The target is a transcription initiation protein from an unclassified Treponema, and the sequence shown may be only one domain of it.

Target sequence: MKYLLIIGHDDNFGPSQSLISRIMDWNEEMSERKILLDSNPLKPWIEAKTIRVRNGKPEVLPGSFSDSTEKISAYALVSCKSESEAISIACAHPMAMEAVIEVRPIWEDIAAM

Starting binder, an 89-residue minibinder: MTPLEKKAALLFQKAKIAQDKHFYNSYLIVKKTRAIARLRAAGASGEDQKIIKRDKKEIKINEKLAEKYGKLYNKYYSQYEEVVAKINS

In silico complex, binder last:
Amino acid sequence: MKYLLIIGHDDNFGPSQSLISRIMDWNEEMSERKILLDSNPLKPWIEAKTIRVRNGKPEVLPGSFSDSTEKISAYALVSCKSESEAISIACAHPMAMEAVIEVRPIWEDIAAM
Amino acid sequence: MTPLEKKAALLFQKAKIAQDKHFYNSYLIVKKTRAIARLRAAGASGEDQKIIKRDKKEIKINEKLAEKYGKLYNKYYSQYEEVVAKINS
Repeated sequence: MKYLLIIGHDDNFGPSQSLISRIMDWNEEMSERKILLDSNPLKPWIEAKTIRVRNGKPEVLPGSFSDSTEKISAYALVSCKSESEAISIACAHPMAMEAVIEVRPIWEDIAAM
Repeated sequence: MTPLEKKAALLFQKAKIAQDKHFYNSYLIVKKTRAIARLRAAGASGEDQKIIKRDKKEIKINEKLAEKYGKLYNKYYSQYEEVVAKINS
């Protein structure tokens, strides 16, 4: 079963080299266990563009569409045996202690419809 | 927005950009340091020695940039906090 780990932090977050190294250790372990499918850091939310099309008219606004104080900064796509496993590996991710992770299940059956 | 609110928003934007440049350079330092360690553990060939030399030179550049942008972040964020305090006074 696939899950998207949505990794975020508030404006007071400053990652140390130690934290970065621990994240790379987590990535390596999850890849070796064939859990991690893909992961990247994202550029800051202020570089995002938010798109809406209303009545055939496109609107392109700078920034994120989210009002959350915790801004998305990375993602990890994982394949787990269960939601319990997805939560367990997210709890072990270094960003869970220093910031926040959302575990979002992926609809895998939607492509068969 | 008021002039003070516009100033706070600009300082916040500058702080965030500096923070992300600090992160990017810190990430490159860690990545290259780990790559060097792996090459050495594997018995580093003559071609590997060229890669190690290049990566060490690049790490020195990334260290200078990470320090620069870390200081810029602290500066802009402190200025942002001062402006927010004036808005809230």

All structures and outcomes below are computed: each effect is a score that a structure prediction model gave the interface, and none has been tested by experiment.

The first round combined three edits to the parent: F to Y at position 23, S to F at position 26 and Y to K at position 73. The calculation strongly disfavored the set, and the parent was kept. In the parent, F23 on the binder's first helix packed against target P15, I20 and P41, while S26 and Y73, the latter on the second helix, made only marginal contact. The variant could not be placed reliably, so its new contacts are unknown. One possible reason is that tyrosine brought a polar hydroxyl into a greasy pocket, but the three edits were not separated.

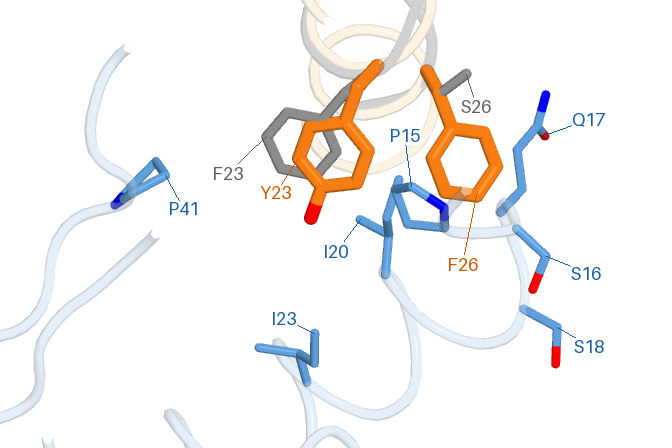
Binder edits F23Y and S26F, with the old side chains in gray, the new ones in orange and target residues including P15, I20 and P41 in blue, the variant laid onto the parent's pose. These views use one predicted model apiece and draw its polar contacts as dashes; some don't hold up in repeat predictions, and the text doesn't count them.

Next came K to L at position 14, N to D at position 74 and S to Q at position 89. Predicted affinity stayed about level, and the parent was unchanged. The three positions lie on the first helix, the second helix and the C-terminal loop, and none had a steady target contact before or after. That probably explains why changes of charge and polarity there mattered so little.

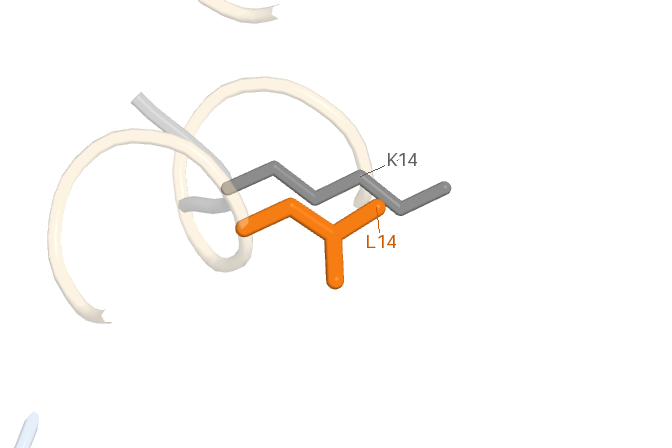
Binder edit K14L, with no target residue close enough to be drawn.

In the third round, A to G at position 44, in the loop between the helices, was paired with R to K at position 54 on the second helix. The pair ranked level with the parent, which stayed in place. Neither residue touched the target in either version, and R to K also keeps the positive charge, so a neutral result is unsurprising.

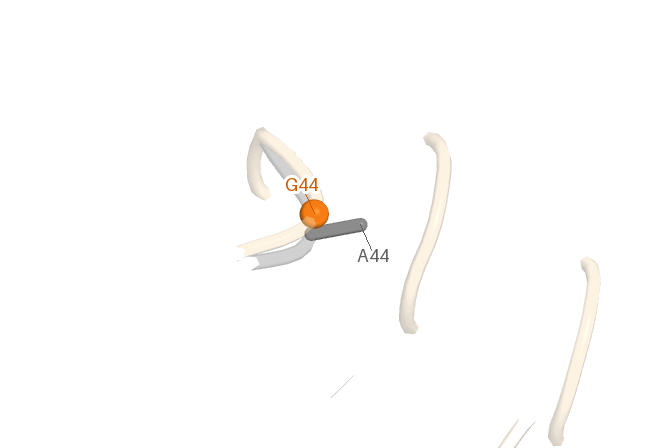
Binder edit A44G, with the old binder laid onto the new pose and no target residue close enough to be drawn.

Round four changed two neighbors on the first helix: I to V at position 29 and V to F at position 30. The modelled interaction got weaker, and the edits were dropped. The parent's V30 packed against target Q17, I20, S21 and M24, whereas I29 only grazed Q17. No dependable pose was obtained for the variant. Phenylalanine is much larger than valine and may not have fitted this space, though the I29 edit could have contributed.

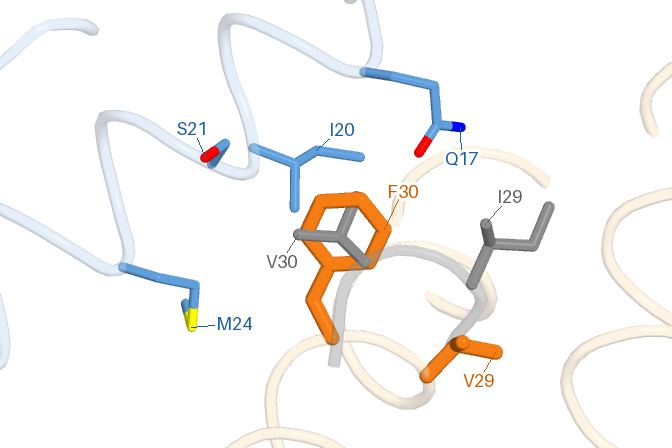
Binder edits V30F and I29V, with target Q17, I20, S21 and M24.

The fifth round tested H to F at position 22 with R to A at position 34. Predicted affinity fell sharply, and the parent stood. H22 had no steady contact, but R34 was among the busiest binder residues: it hydrogen-bonded to target S21, packed on M24 and formed salt bridges with D25 and E28. Alanine can supply neither the charge nor the reach, which is the likely reason for the drop, although the variant's own pose was uncertain.

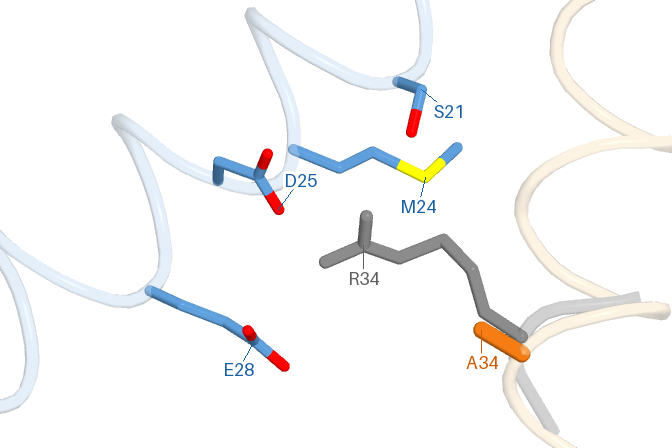
Binder edit R34A, with target S21, M24, D25 and E28, the variant laid onto the parent's pose.

For round six, F to K at position 23 was joined by Y to V at position 27, one turn further along the same helix. This pair, too, ranked far lower, and neither edit was kept. F23 sat against target P15, I20 and P41, and Y27 against M24. A charged lysine is a poor match for those nonpolar neighbors, and valine gives up an aromatic ring. Either loss could have done the damage, and the model offered no trustworthy pose to decide between them.

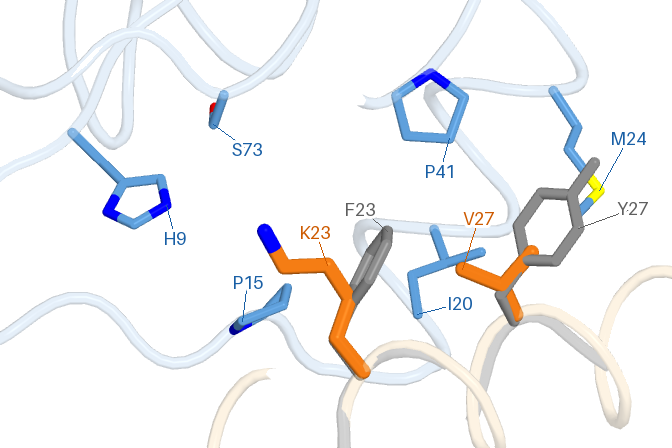
Binder edits F23K and Y27V, with target residues including P15, I20, M24 and P41, the variant laid onto the parent's pose.

Round seven replaced F with D at position 12 and V with N at position 30. The calculation disfavored the combination, so the parent remained. F12 had packed on target D11, and V30 on the patch around I20 and M24. An aspartate at position 12 would probably face like charge from D11, while asparagine is more polar than the valine it replaced. The prediction was too unsure to show which mattered more.

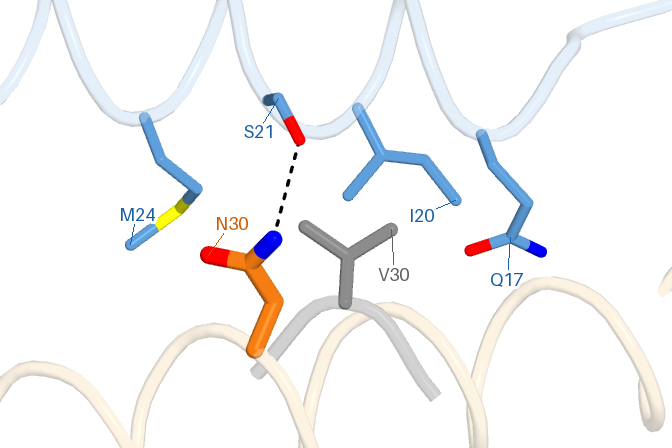
Binder edit V30N, with target Q17, I20, S21 and M24.

Three first-helix edits followed: K to H at position 16, Y to W at position 24 and L to F at position 39. Together they were expected to enhance affinity, and all three passed into a new parent. K16 had lain loosely near target H9, D11 and W45, and H16 instead packed on I46. Neither position 24 nor position 39 had a steady contact before or after, so the contacts account for the gain only in part.

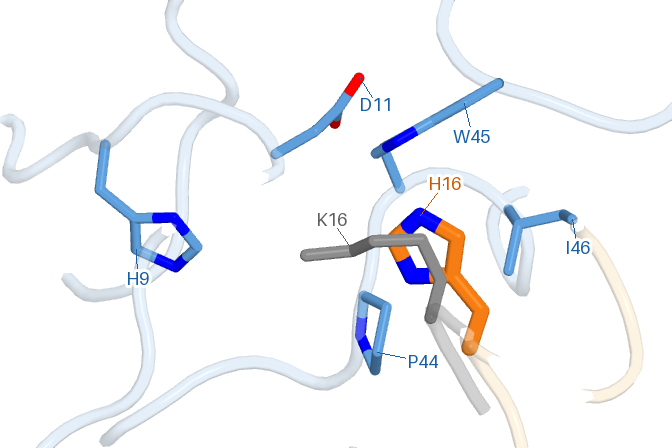
Binder edit K16H, with target H9, D11, P44, W45 and I46.

The ninth round put E in place of D at position 20 and Y in place of K at position 21. The pair ranked higher, and both edits were carried forward. D20 had packed on target P44 with the like charge of E47 close by; E20 kept the packing and gained a hydrogen bond to H9. K21 had touched nothing steadily, whereas Y21 packed on P44 and E47 and hydrogen-bonded to E47. The pose also shifted, with F23 gaining target F13 and L19 while F12, Q13 and H16 each lost a contact. The new polar and aromatic contacts probably helped, but the two edits cannot be told apart.

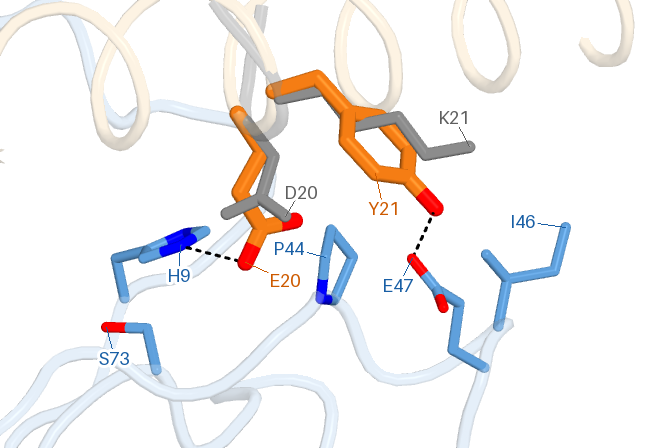
Binder edits D20E and K21Y, with target H9, P44, I46, E47 and S73, the old binder laid onto the new pose.

Round ten tried F to L at position 23 with L to I at position 28. The modelled interaction became much weaker, and the parent was retained. F23 now packed on target F13, P15, L19 and I20, and L28 on P41. Leucine is nonpolar like phenylalanine but has no aromatic ring, which may be what this pocket missed. The variant's placement was again doubtful, and L28I may share the blame.

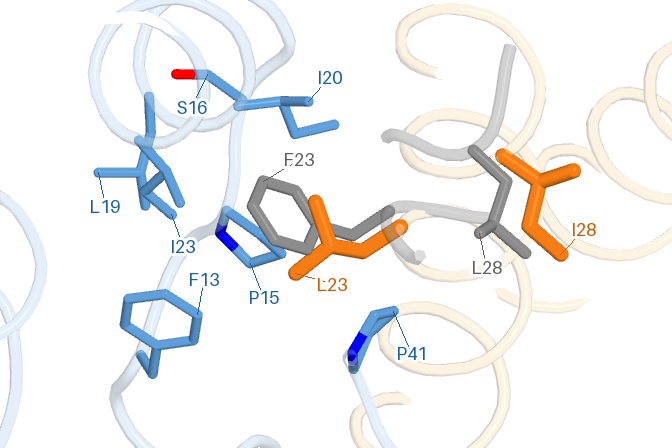
Binder edits F23L and L28I, with target residues including F13, P15, L19, I20 and P41.

In round eleven, H became A at position 16 and Q became L at position 19. A large fall in predicted affinity followed, and neither change was adopted. H16 had packed on target D11 and hydrogen-bonded to its backbone; A16 merely brushed W45. L19 did pack on F13 and P15, more firmly than Q19 had, but the pose moved and Y21, F23 and W24 each lost a contact. The missing polar side chain at position 16 is a plausible cause, not a proven one.

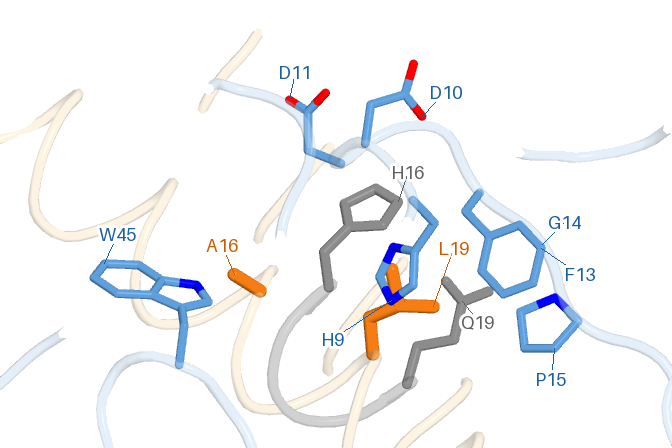
Binder edits Q19L and H16A, with target residues including H9, D11, F13, P15 and W45.

Round twelve made three edits: Q to Y at position 19, V to Q at position 30 and F to K at position 39. The calculation saw essentially no difference, and the parent did not change. Y19 packed on target G14 and P15 and hydrogen-bonded to the backbone of P15, while Q30 kept V30's packing on I20 and M24 and added a hydrogen bond to S21. Position 39 remained free of the target. Why these extra contacts brought no predicted gain is not clear from the model.

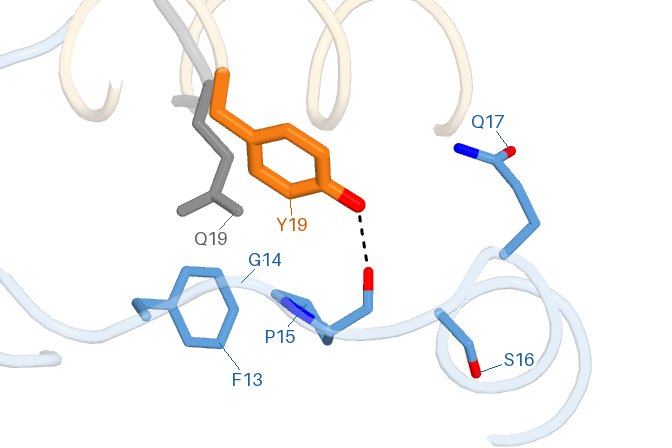
Binder edit Q19Y, with target F13, G14, P15, S16 and Q17.

The next round exchanged Q for W at position 13 and W for L at position 24. The result ranked lower, leaving the parent in place. W13 gained packing on target I46. On the other side, W24, which since the ninth round's shift had packed on P41, S73 and A74, gave way to a leucine with no steady contact, and E20, F23 and Y27 each lost one as well. Losing the broad indole at position 24 probably outweighed the gain at position 13.

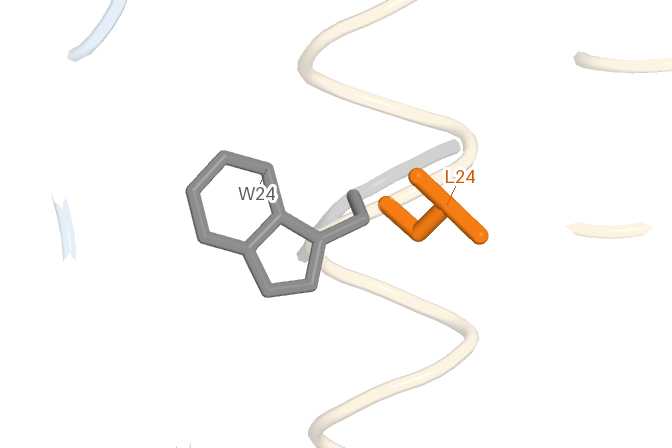
Binder edit W24L, with the old binder laid onto the new pose and no target residue close enough to be drawn.

Round fourteen returned position 16 from H to K and changed S to N at position 26. Predicted affinity rose, and both edits entered the parent. H16 had hydrogen-bonded to the backbone of target D11; K16 did so to the backbones of both D11 and F13 and still packed on D11. Lysine's positive charge beside an acidic residue is a reasonable explanation. N26, like S26, only skimmed I20, so its share is uncertain.

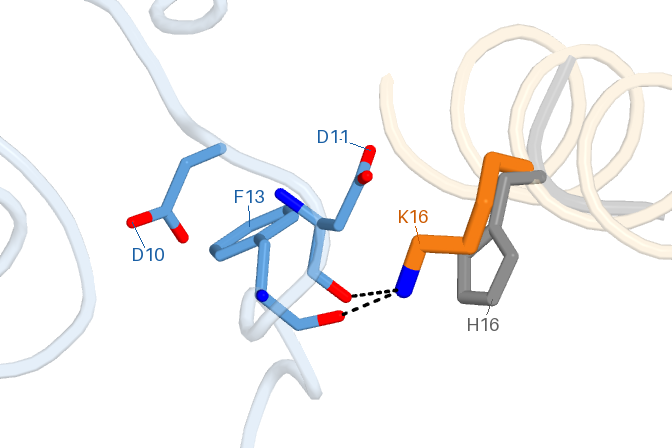
Binder edit H16K, with target D10, D11 and F13.

Round fifteen introduced L to E at position 28 and V to N at position 30. The pair was expected to reduce affinity and went no further. Both new residues stayed near the same target residues as before, E28 by P41 and N30 against I20 and M24. R34 gained a hydrogen bond to S21, but K31 lost one to N40. Greater polarity beside nonpolar target residues may have cost something, though the contact changes are small.

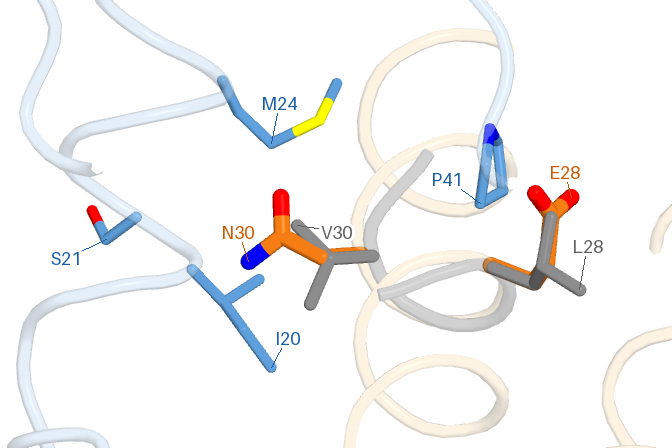
Binder edits V30N and L28E, with target I20, S21, M24 and P41.

The sixteenth round combined K to E at position 16, Y to W at position 21 and L to A at position 28. The set was heavily disfavored, and the parent held. E16 lost both backbone hydrogen bonds and lay loosely beside target D10 and D11, where like charges should repel. W21 still packed on P44 but no longer hydrogen-bonded to E47, and A28 lost its light touch on P41. The charge reversal is the likeliest culprit, but no single edit was isolated.

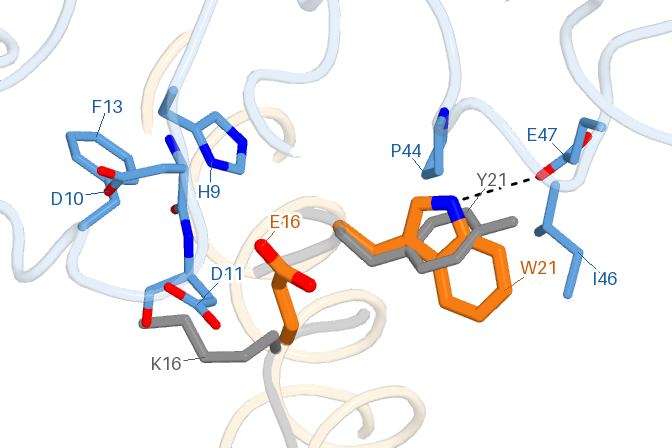
Binder edits Y21W and K16E, with target residues including D10, D11, F13, P44 and E47.

Round seventeen turned to the second helix, with D to N at position 55, E to S at position 67 and N to E at position 74. The outcome was neutral, and the parent was kept. None of the three touched the target in either version. Q13 lost its packing on target W45, evidently at little predicted cost.

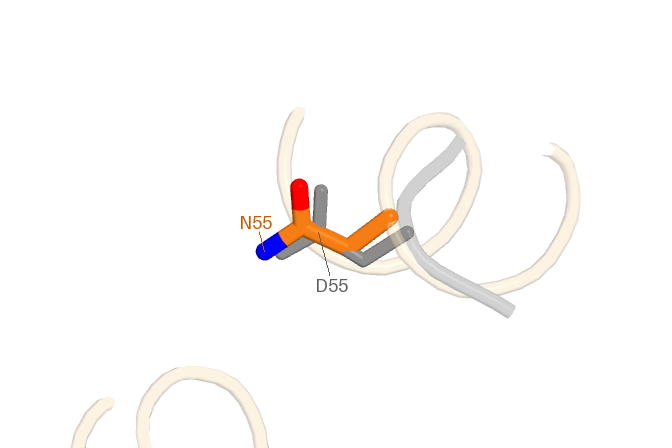
Binder edit D55N, with no target residue close enough to be drawn.

The eighteenth round kept to that helix: E to S at position 67, Y to H at position 69 and N to E at position 74. Its rank was practically the same as the parent's, which again stayed. All three side chains were clear of the target throughout, consistent with the flat result.

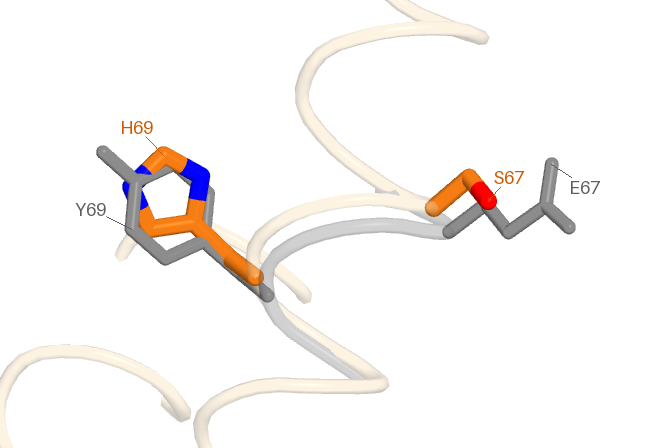
Binder edits E67S and Y69H, with no target residue close enough to be drawn.

The best design overall was therefore the parent set in round fourteen. It differs from the start by D20E, K21Y, Y24W, S26N and L39F, and its predicted gain over the start is large.

Final binder: MTPLEKKAALLFQKAKIAQEYHFWNNYLIVKKTRAIARFRAAGASGEDQKIIKRDKKEIKINEKLAEKYGKLYNKYYSQYEEVVAKINS

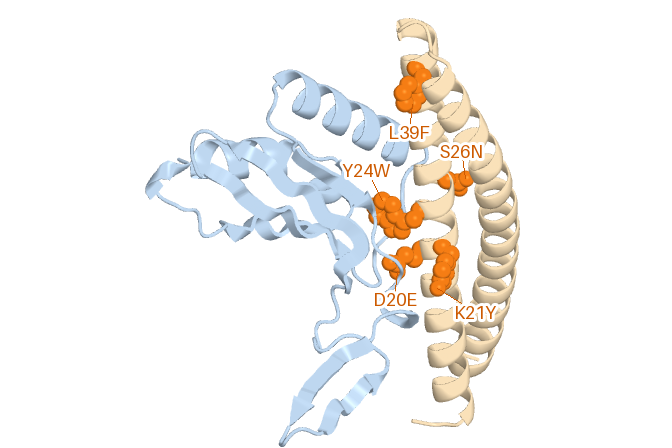
The whole final complex, with the target in pale blue, the binder in pale orange and the side chains that differ from the start as orange spheres.

The predictions favor a binder that meets this target along one face of its first helix. At the center, position 23 calls for phenylalanine, set among target F13, P15, L19 and I20: tyrosine, lysine and leucine all came with large predicted losses, though always alongside other edits. Tryptophan at position 24 and tyrosine at positions 21 and 27 add aromatic packing around P41, P44 and M24, and Y21 also hydrogen-bonds to E47.

Charge matters at the edges. Arginine at position 34 pairs with target D25 and E28, and lysine at position 16 suits the acidic D10 and D11 stretch, where glutamate and alanine both appeared in strongly disfavored sets. Glutamate at position 20 reaches H9. Position 30 is best kept as a modest nonpolar residue such as valine; phenylalanine and asparagine appeared only in weaker sets, while glutamine was tolerated in the one combination tried.

What to avoid, then, is acid facing D10 and D11, charge in the pocket around position 23, and trimming R34. The second-helix positions 54, 55, 67, 69 and 74 look free to vary, since edits there left the prediction almost unchanged. Because nearly every round mixed several edits, these are preferences of the model, best checked one residue at a time.